Mutations in a minibinder directed at a DUF4286 family protein

The site on this DUF4286 family protein, from unclassified Flavobacteriales, posed a problem of mixed chemistry. Its helical surface and neighboring strand set a few aliphatic side chains among many polar and charged ones. A binder had to cover the hydrocarbon while leaving the polar groups with partners or access to water.

Target sequence: MIIYNITANVDLEIVEDWLLWMKEKHIPKVLETKLFVSATINRIISNSDSGSTYAIAYKSKSLADLQKYETLFATDLRNEYNLKYSNSAPTFRTIMEIEKEF

Starting minibinder, 91 residues: SEFLREAAEELVNAEFVDENGNPVKYLFIIDEDPSGNFYKLEAQRFDKGVNVEVSKTVPKSEVKTAEDVLRIFAELREEARRELEEKLRRR

In silico complex, binder last:
């Protein structure tokens, strides 16, 4: 199992609109690819005054499924995100392998 | 782009091995910069519980065919191989 984690640092001014769009439009589009079994959107609890940080953790069955996502869908979905939010909610990607689920 | 999709499909179906014939896992990422003038090609190599990431940013004018893309990823695969071997040596 692979965790494809996207961390976003979201300007406070746009957090409500960003959350609505992420929950209702963007994350559902990613899940519609059928290459992820689940997703969570998580607020990182911190003392930052300049923005709010969220982690979207997409769970994939395998590195092969993640490769298919990156190959077939990711460019268009990232471009859609970046058109709206590249400046106000910049992101970075972290790829993790689940060593064990307890 | 059609040639990006063609290259991507070849990468999805490809199987890679090390010098000993052991399977090697890669993840290939094709991205565009915000200006729309460049591709960013990234390769990650995974072996023995470690990984490395290598990338190259190229003008779109220099990348016109699937063969161009596959050539760059072949260079990135070799670069990733060297970096992962160095990382394992230090472990």
């Amino acid at each position: 199992m692979i965790i494809y984690n996207i961390t976003a640092n979201v300007d406070l001014e746009i957090v409500e609109d960003w959350l609505l769009w992420m929950k209702e439009k963007h994350i559902p589009k990613v899940l519609e690819t059928k290459l992820f079994v689940s997703a969570t959107i998580n607020r990182i609890i911190s003392n930052s005054d300049s923005g709010s940080t969220y982690a979207i953790a997409y769970k994939s069955k395998s590195l092969a499924d993640l490769q298919k996502y990156e190959t077939l869908f990711a460019t268009d979905l990232r471009n859609e995100y970046n058109l709206k939010y590249s400046n106000s909610a910049p992101t970075f990607r972290t790829i993790m392998e689940i060593e064990k689920e307890f | 782009s059609e040639f990006l999709r063609e290259a991507a499909e070849e990468l999805v179906n490809a199987e890679f091995v090390d010098e000993n014939g052991n399977p090697v896992k890669y993840l290939f990422i094709i991205d565009e910069d915000p200006s729309g003038n460049f591709y960013k090609l990234e390769a990650q190599r995974f072996d023995k519980g470690v990984n490395v990431e290598v990338s190259k940013t190229v003008p779109k004018s220099e990348v016109k065919t699937a063969e161009d893309v596959l050539r760059i990823f072949a260079e990135l695969r070799e670069e990733a191989r060297r970096e992962l071997e160095e990382k394992l040596r230090r472990r």

At the start, the binder's first helix lay against target K68 and T71, while its second strand ran from target L63 to T75 and R78. All structures and binding effects described here came from computation, not measurement. Each round mutated the best design so far, and residues belong to the binder unless assigned to the target.

1. V12A with P34I was predicted to improve binding, and both mutations were carried forward. In the first helix, V12 had touched target K68 and T71, whereas alanine kept only the lysine contact. Loop position 34 had no lasting contact before or after, and K25 gained a salt bridge to target E97. A smaller residue at position 12 may have let the helix settle better, but neither mutation was tested alone.

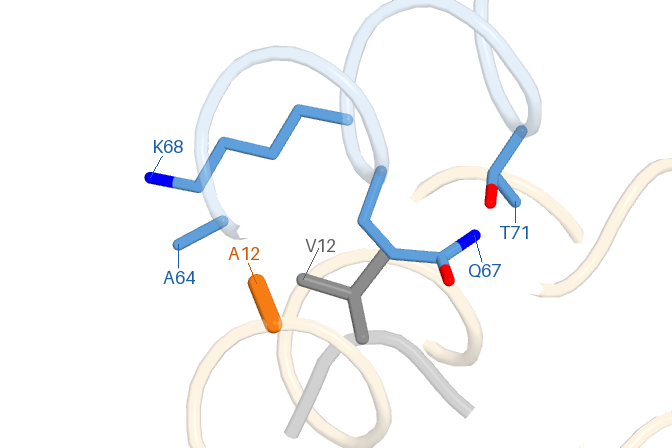
V12A beside target A64, Q67, K68 and T71, with the old side chain in gray, the new one in orange and target residues in blue. In every panel, a dashed line is a polar contact in that particular model; the description keeps to bonds found in a majority of the models.

2. K48P was expected to give a much stronger binder and was kept. Neither lysine nor proline at this loop position engaged the target, although A12 gained a contact with target Q67. The contacts hardly explained so large an effect. Proline restricts the backbone and may have steadied the loop.

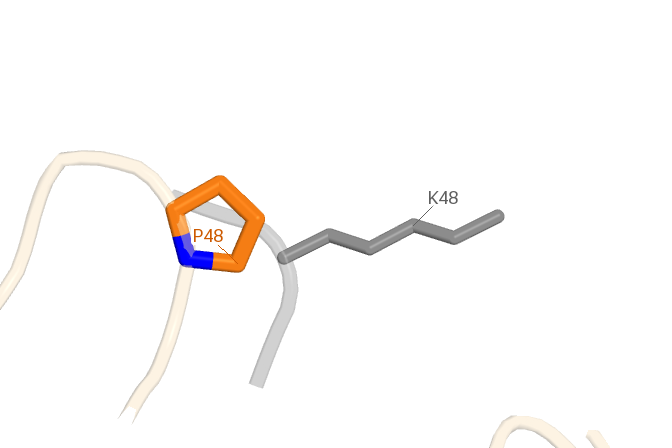
K48P, with no target residue near enough to be drawn.

3. R5F, A8G and F28M together underperformed badly in silico and were discarded. Position 5 still touched target L72. A8 had rested against target T71 and L72, but glycine only grazed target Q67 and T71. In the second strand, M28 kept the backbone hydrogen bond to target Q67 but lost the packing that phenylalanine had supplied. Thinner packing and glycine's low helix propensity could both have contributed.

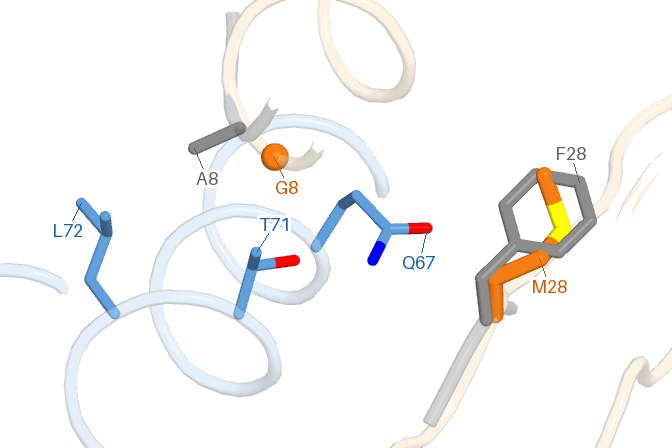
F28M and A8G with target Q67, T71 and L72.

4. E9V was predicted to destabilize the complex severely and was not kept. From the first helix, E9 had formed a salt bridge with target K68. Valine made no persistent contact, and A12 also parted from target Q67. This single mutation suggested that the position needed the reach and negative charge of glutamate.

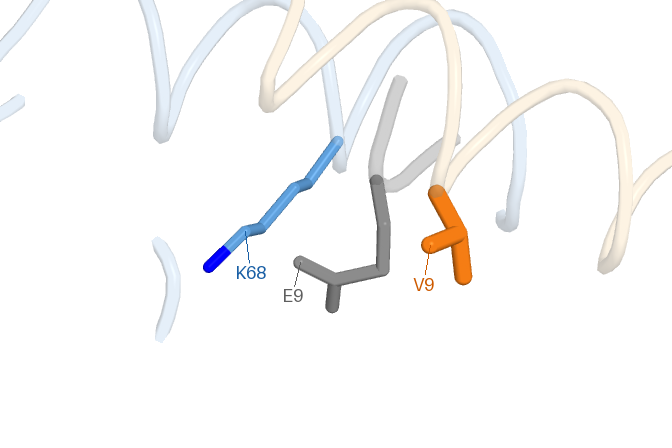
E9V with target K68.

5. A8I with D31V was expected to yield a far weaker binder, and the pair was dropped. I8 touched target T71 but no longer target L72. In the second strand, V31 still lay against target R78 but could not replace aspartate's salt bridge. E9 gained a contact with target T71, while L11, A12 and K25 lost their links to target Q67, K68 and E97, respectively. Either the missing charge or a branched residue wedged beneath the helix could have been responsible.

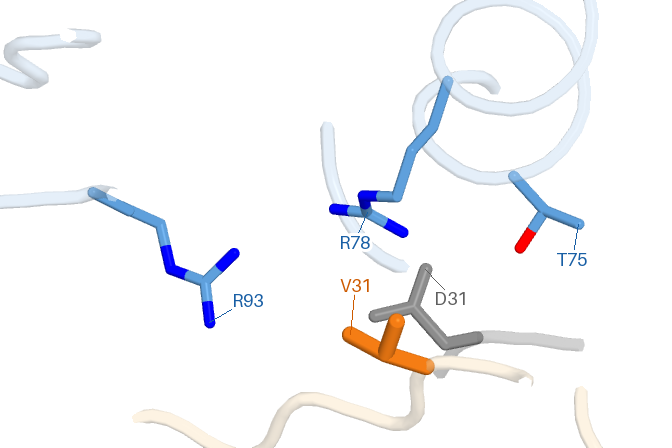
D31V with target T75, R78 and R93.

6. I29W was predicted to impair binding greatly and was rejected. Isoleucine in the second strand had fitted against target E70 and R93, and tryptophan additionally reached target Y4 and I95. However, D31 stopped packing against target R78, and E32 lost its hydrogen bond to target N79. The large ring apparently made its new contacts at the expense of those farther along the strand.

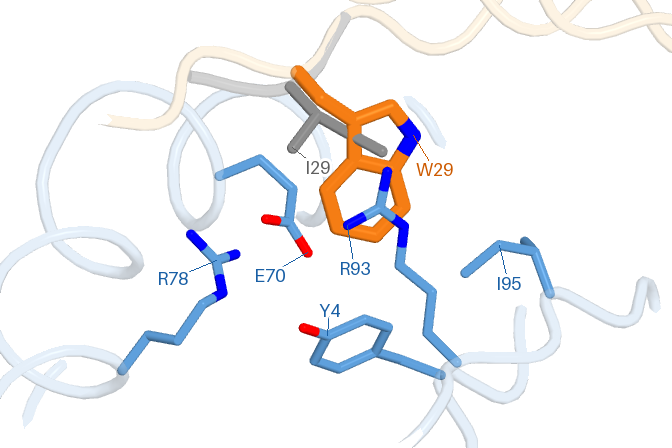
I29W among target Y4, E70, R78, R93 and I95.

7. E32Q underperformed by a wide margin in silico, so glutamate stayed. Glutamine preserved this strand position's contact with target T75 but not the hydrogen bond to target N79, and I29 lost touch with target R93. The two side chains are similar in size, so the loss plausibly reflected the carboxylate's greater strength as a hydrogen bond acceptor.

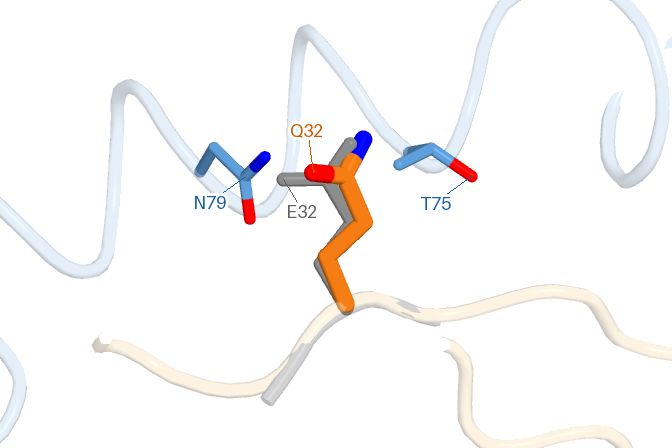
E32Q with target T75 and N79.

8. R5E, F16Y and Y39F were together predicted to stabilize the complex, and all entered the best design so far. Glutamate at helix position 5 leaned on target L72 as arginine had. Positions 16 and 39, in the first and third strands, had no sustained target contact in either form. The contacts did not explain the gain, and no single mutation could be credited.

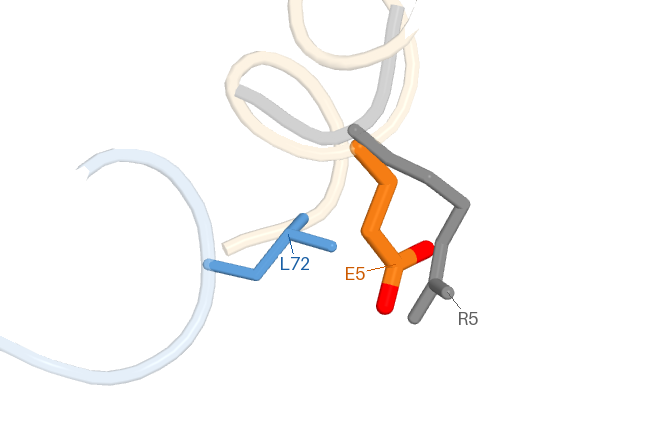
R5E with target L72.

9. A8S with L11F was expected to make a weaker binder and was set aside. Serine retained alanine's contacts with target T71 and L72, and F11 added target T71 to leucine's contact with target Q67. Nearby, the salt bridge from E9 to target K68 disappeared, as did the contacts of A12 with target A64 and Q67. The larger ring or the new hydroxyl may have changed how the helix sat.

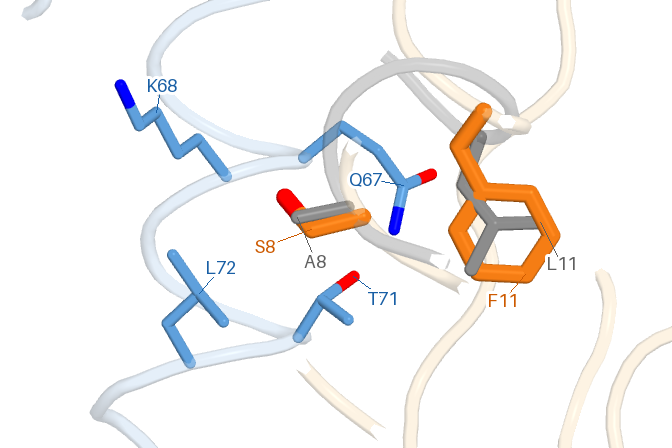
A8S and L11F with target Q67, K68, T71 and L72.

10. L4M, A8S and I29L were predicted to impair binding sharply, and none was retained. L4 had only brushed target T71 and L72, whereas methionine packed against the threonine. S8 and L29 kept the same target partners as their predecessors, so the contacts left the result unexplained. A partly buried hydroxyl at position 8 and the loss of a strand-favoring, β-branched residue at position 29 were possible costs.

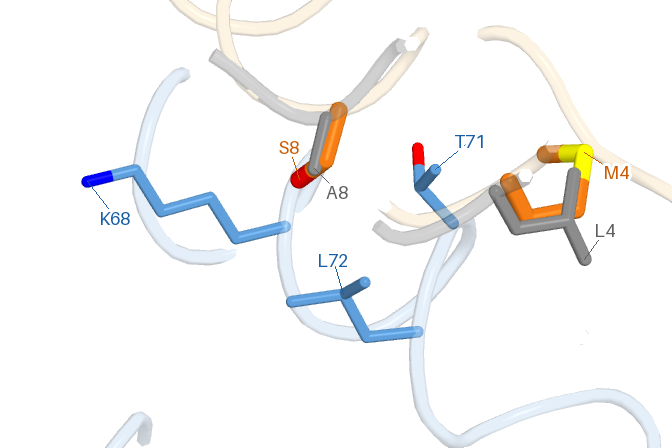
A8S and L4M with target K68, T71 and L72.

11. I29K underperformed the best design so far in silico and was dropped. Lysine still lay along target E70, but isoleucine's packing against target R93 gave way to a close approach of positive charges. As with tryptophan, D31 lost its packing against target R78 and E32 its hydrogen bond to target N79. Repulsion and a disturbed strand probably both mattered, although the predicted penalty was smaller than for tryptophan.

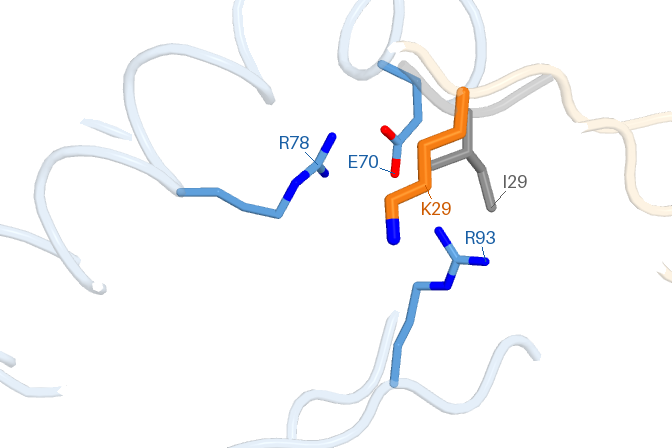
I29K with target E70, R78 and R93.

12. L11M was predicted to leave binding essentially unchanged, and leucine remained in place. Both side chains reached from the first helix to target Q67. The position appeared to tolerate a flexible, nonpolar replacement of similar size.

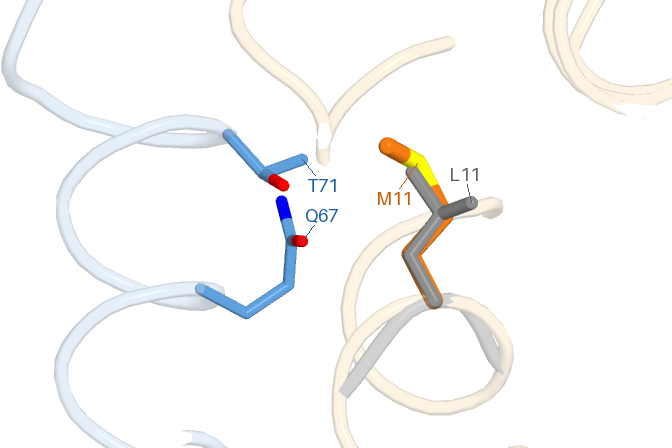
L11M with target Q67 and T71.

13. E9Q, I29Y and I30Y were predicted to destabilize the complex and were not adopted. Q9 gave up the salt bridge and scarcely met target K68. Y29 kept isoleucine's partners and added a hydrogen bond to target R93. Y30 preserved the backbone hydrogen bonds to target T75 and R78 and also packed against the threonine. Elsewhere, L4 gained packing with target T71 and Q44 a hydrogen bond to target R93, but L27, F28 and E32 lost packing with target I95, Q67 and T75, respectively. The additions seemingly failed to repay these losses and the missing charge pair.

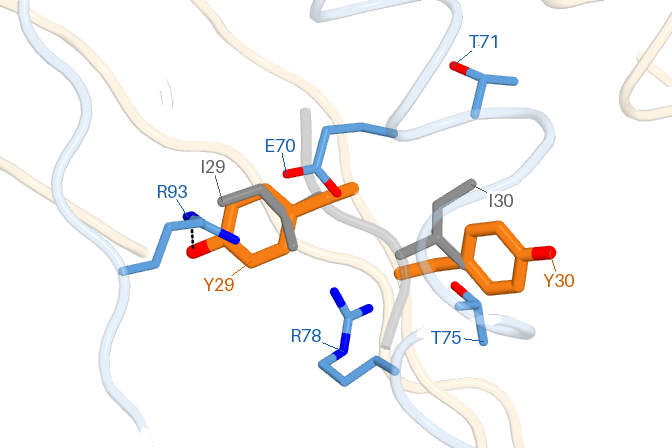
I30Y and I29Y with target E70, T71, T75, R78 and R93.

14. A12V, Y16F and E85R were expected to produce a much weaker binder and were discarded. Alanine had nestled against target A64, Q67 and K68. Valine lost the first of these, and the salt bridge between E9 and target K68 broke. Position 16 and position 85, in the second helix, remained without stable target contacts. Crowding at position 12 was the most direct explanation, though indirect effects of the other mutations could not be excluded.

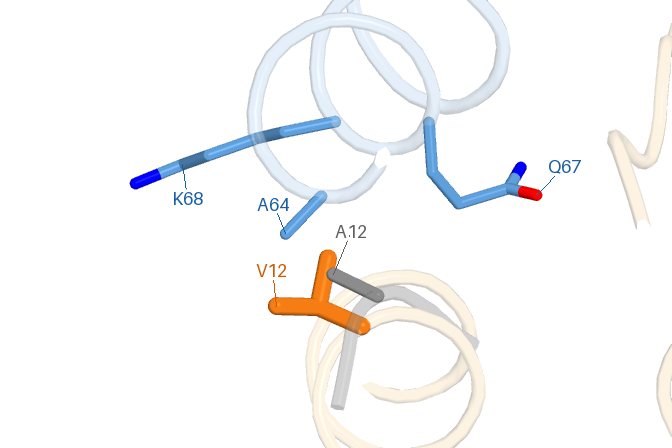
A12V with target A64, Q67 and K68.

15. L27D heavily underperformed in silico and was rejected. From the second strand, leucine had contacted target L66, Q67, E70 and I95. Aspartate lost this packing and put a negative charge near target E70, and the binder shifted on the target. E9 now packed against target K68, and the backbones of F28 and I30 bonded to target T71, but L11, A12 and K25 separated from target Q67, K68 and L63, respectively. A carboxylate appeared poorly suited to a partly hydrophobic patch bordered by another acid.

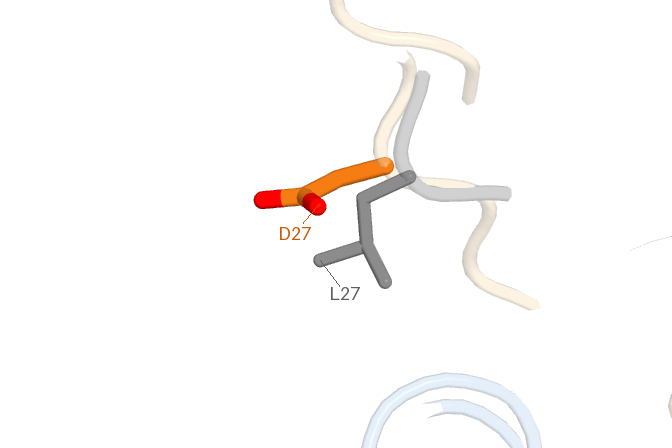
L27D, with the earlier binder superimposed on the new placement and no target residue near enough to be drawn.

16. I30Q was predicted to impair binding, so isoleucine was retained. The backbone hydrogen bonds from this position to target T75 and R78 survived, and the only loss was the contact of L27 with target E70. The effect was probably indirect, perhaps because isoleucine better supported the strand's shape.

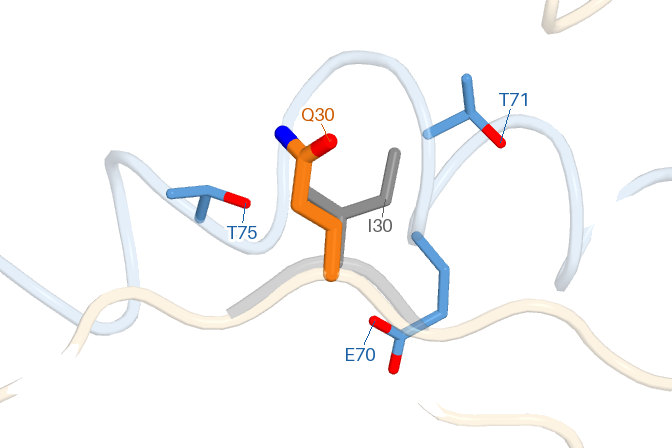
I30Q with target E70, T71 and T75.

17. A12V with L27Y was predicted to destabilize the complex greatly, and neither mutation was kept. V12 maintained alanine's contacts with target A64, Q67 and K68, while Y27 held all of leucine's partners and added a hydrogen bond to target E70. Nevertheless, E9 lost its salt bridge to target K68. The same loss had accompanied A12V in round 14, suggesting that valine disturbed this pairing, although the bulkier tyrosine may also have carried a cost.

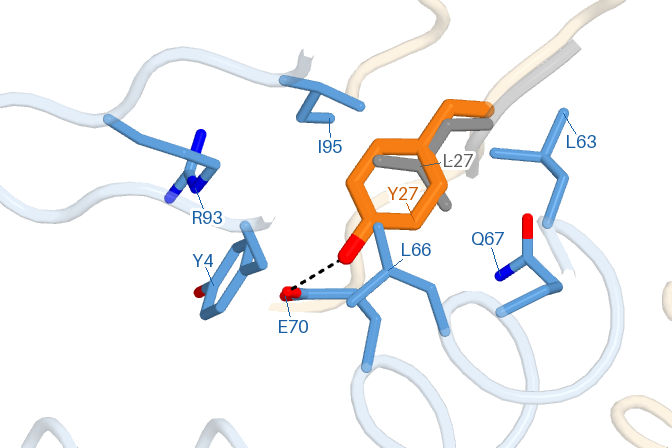
L27Y among target Y4, L63, L66, Q67, E70, R93 and I95.

The best design overall emerged from round 8 and carried R5E, V12A, F16Y, P34I, Y39F and K48P. It was expected to be a far stronger binder than the starting design, and its interface was modelled with confidence.

Final sequence: SEFLEEAAEELANAEYVDENGNPVKYLFIIDEDISGNFFKLEAQRFDPGVNVEVSKTVPKSEVKTAEDVLRIFAELREEARRELEEKLRRR

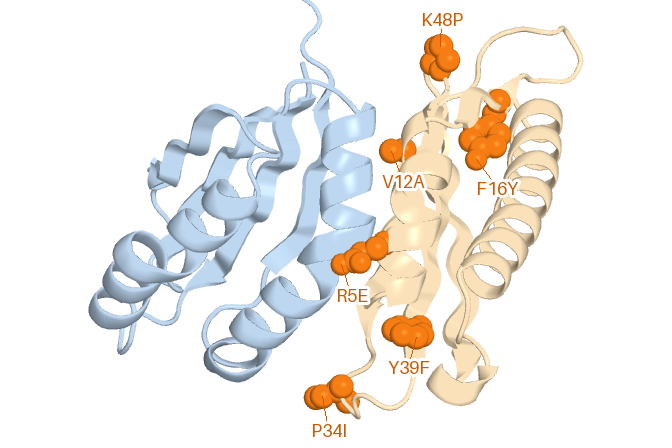
The whole final complex, with the target in pale blue, the binder in pale orange and side chains that differ from the start as orange spheres.

The predictions favored a binder that met this target with a close-fitting helix and an extended strand. On the helix, they favored alanine at position 8, against target T71 and L72, and at position 12, against target A64, Q67 and K68, although both positions were only changed alongside others. Glutamate was preferred at position 9 to pair with target K68, and either leucine or methionine served at position 11. Away from the interface, proline was strongly favored at loop position 48.

Along the strand, the favored arrangement placed hydrophobic L27 by target L66 and I95, F28 against target Q67, and I29 against target E70 and R93, with backbone hydrogen bonds from F28 and I30. Charged residues flanked this core, with K25 meeting target E97, D31 meeting target R78 and E32 meeting target N79. The predictions argued against charge at positions 27 and 29, large rings at position 29, glutamine at position 30, extra bulk at positions 8 and 12, and removal of the acids at positions 9, 32 and probably 31. New contacts brought no predicted benefit when they came at the cost of the existing salt bridges and hydrogen bonds.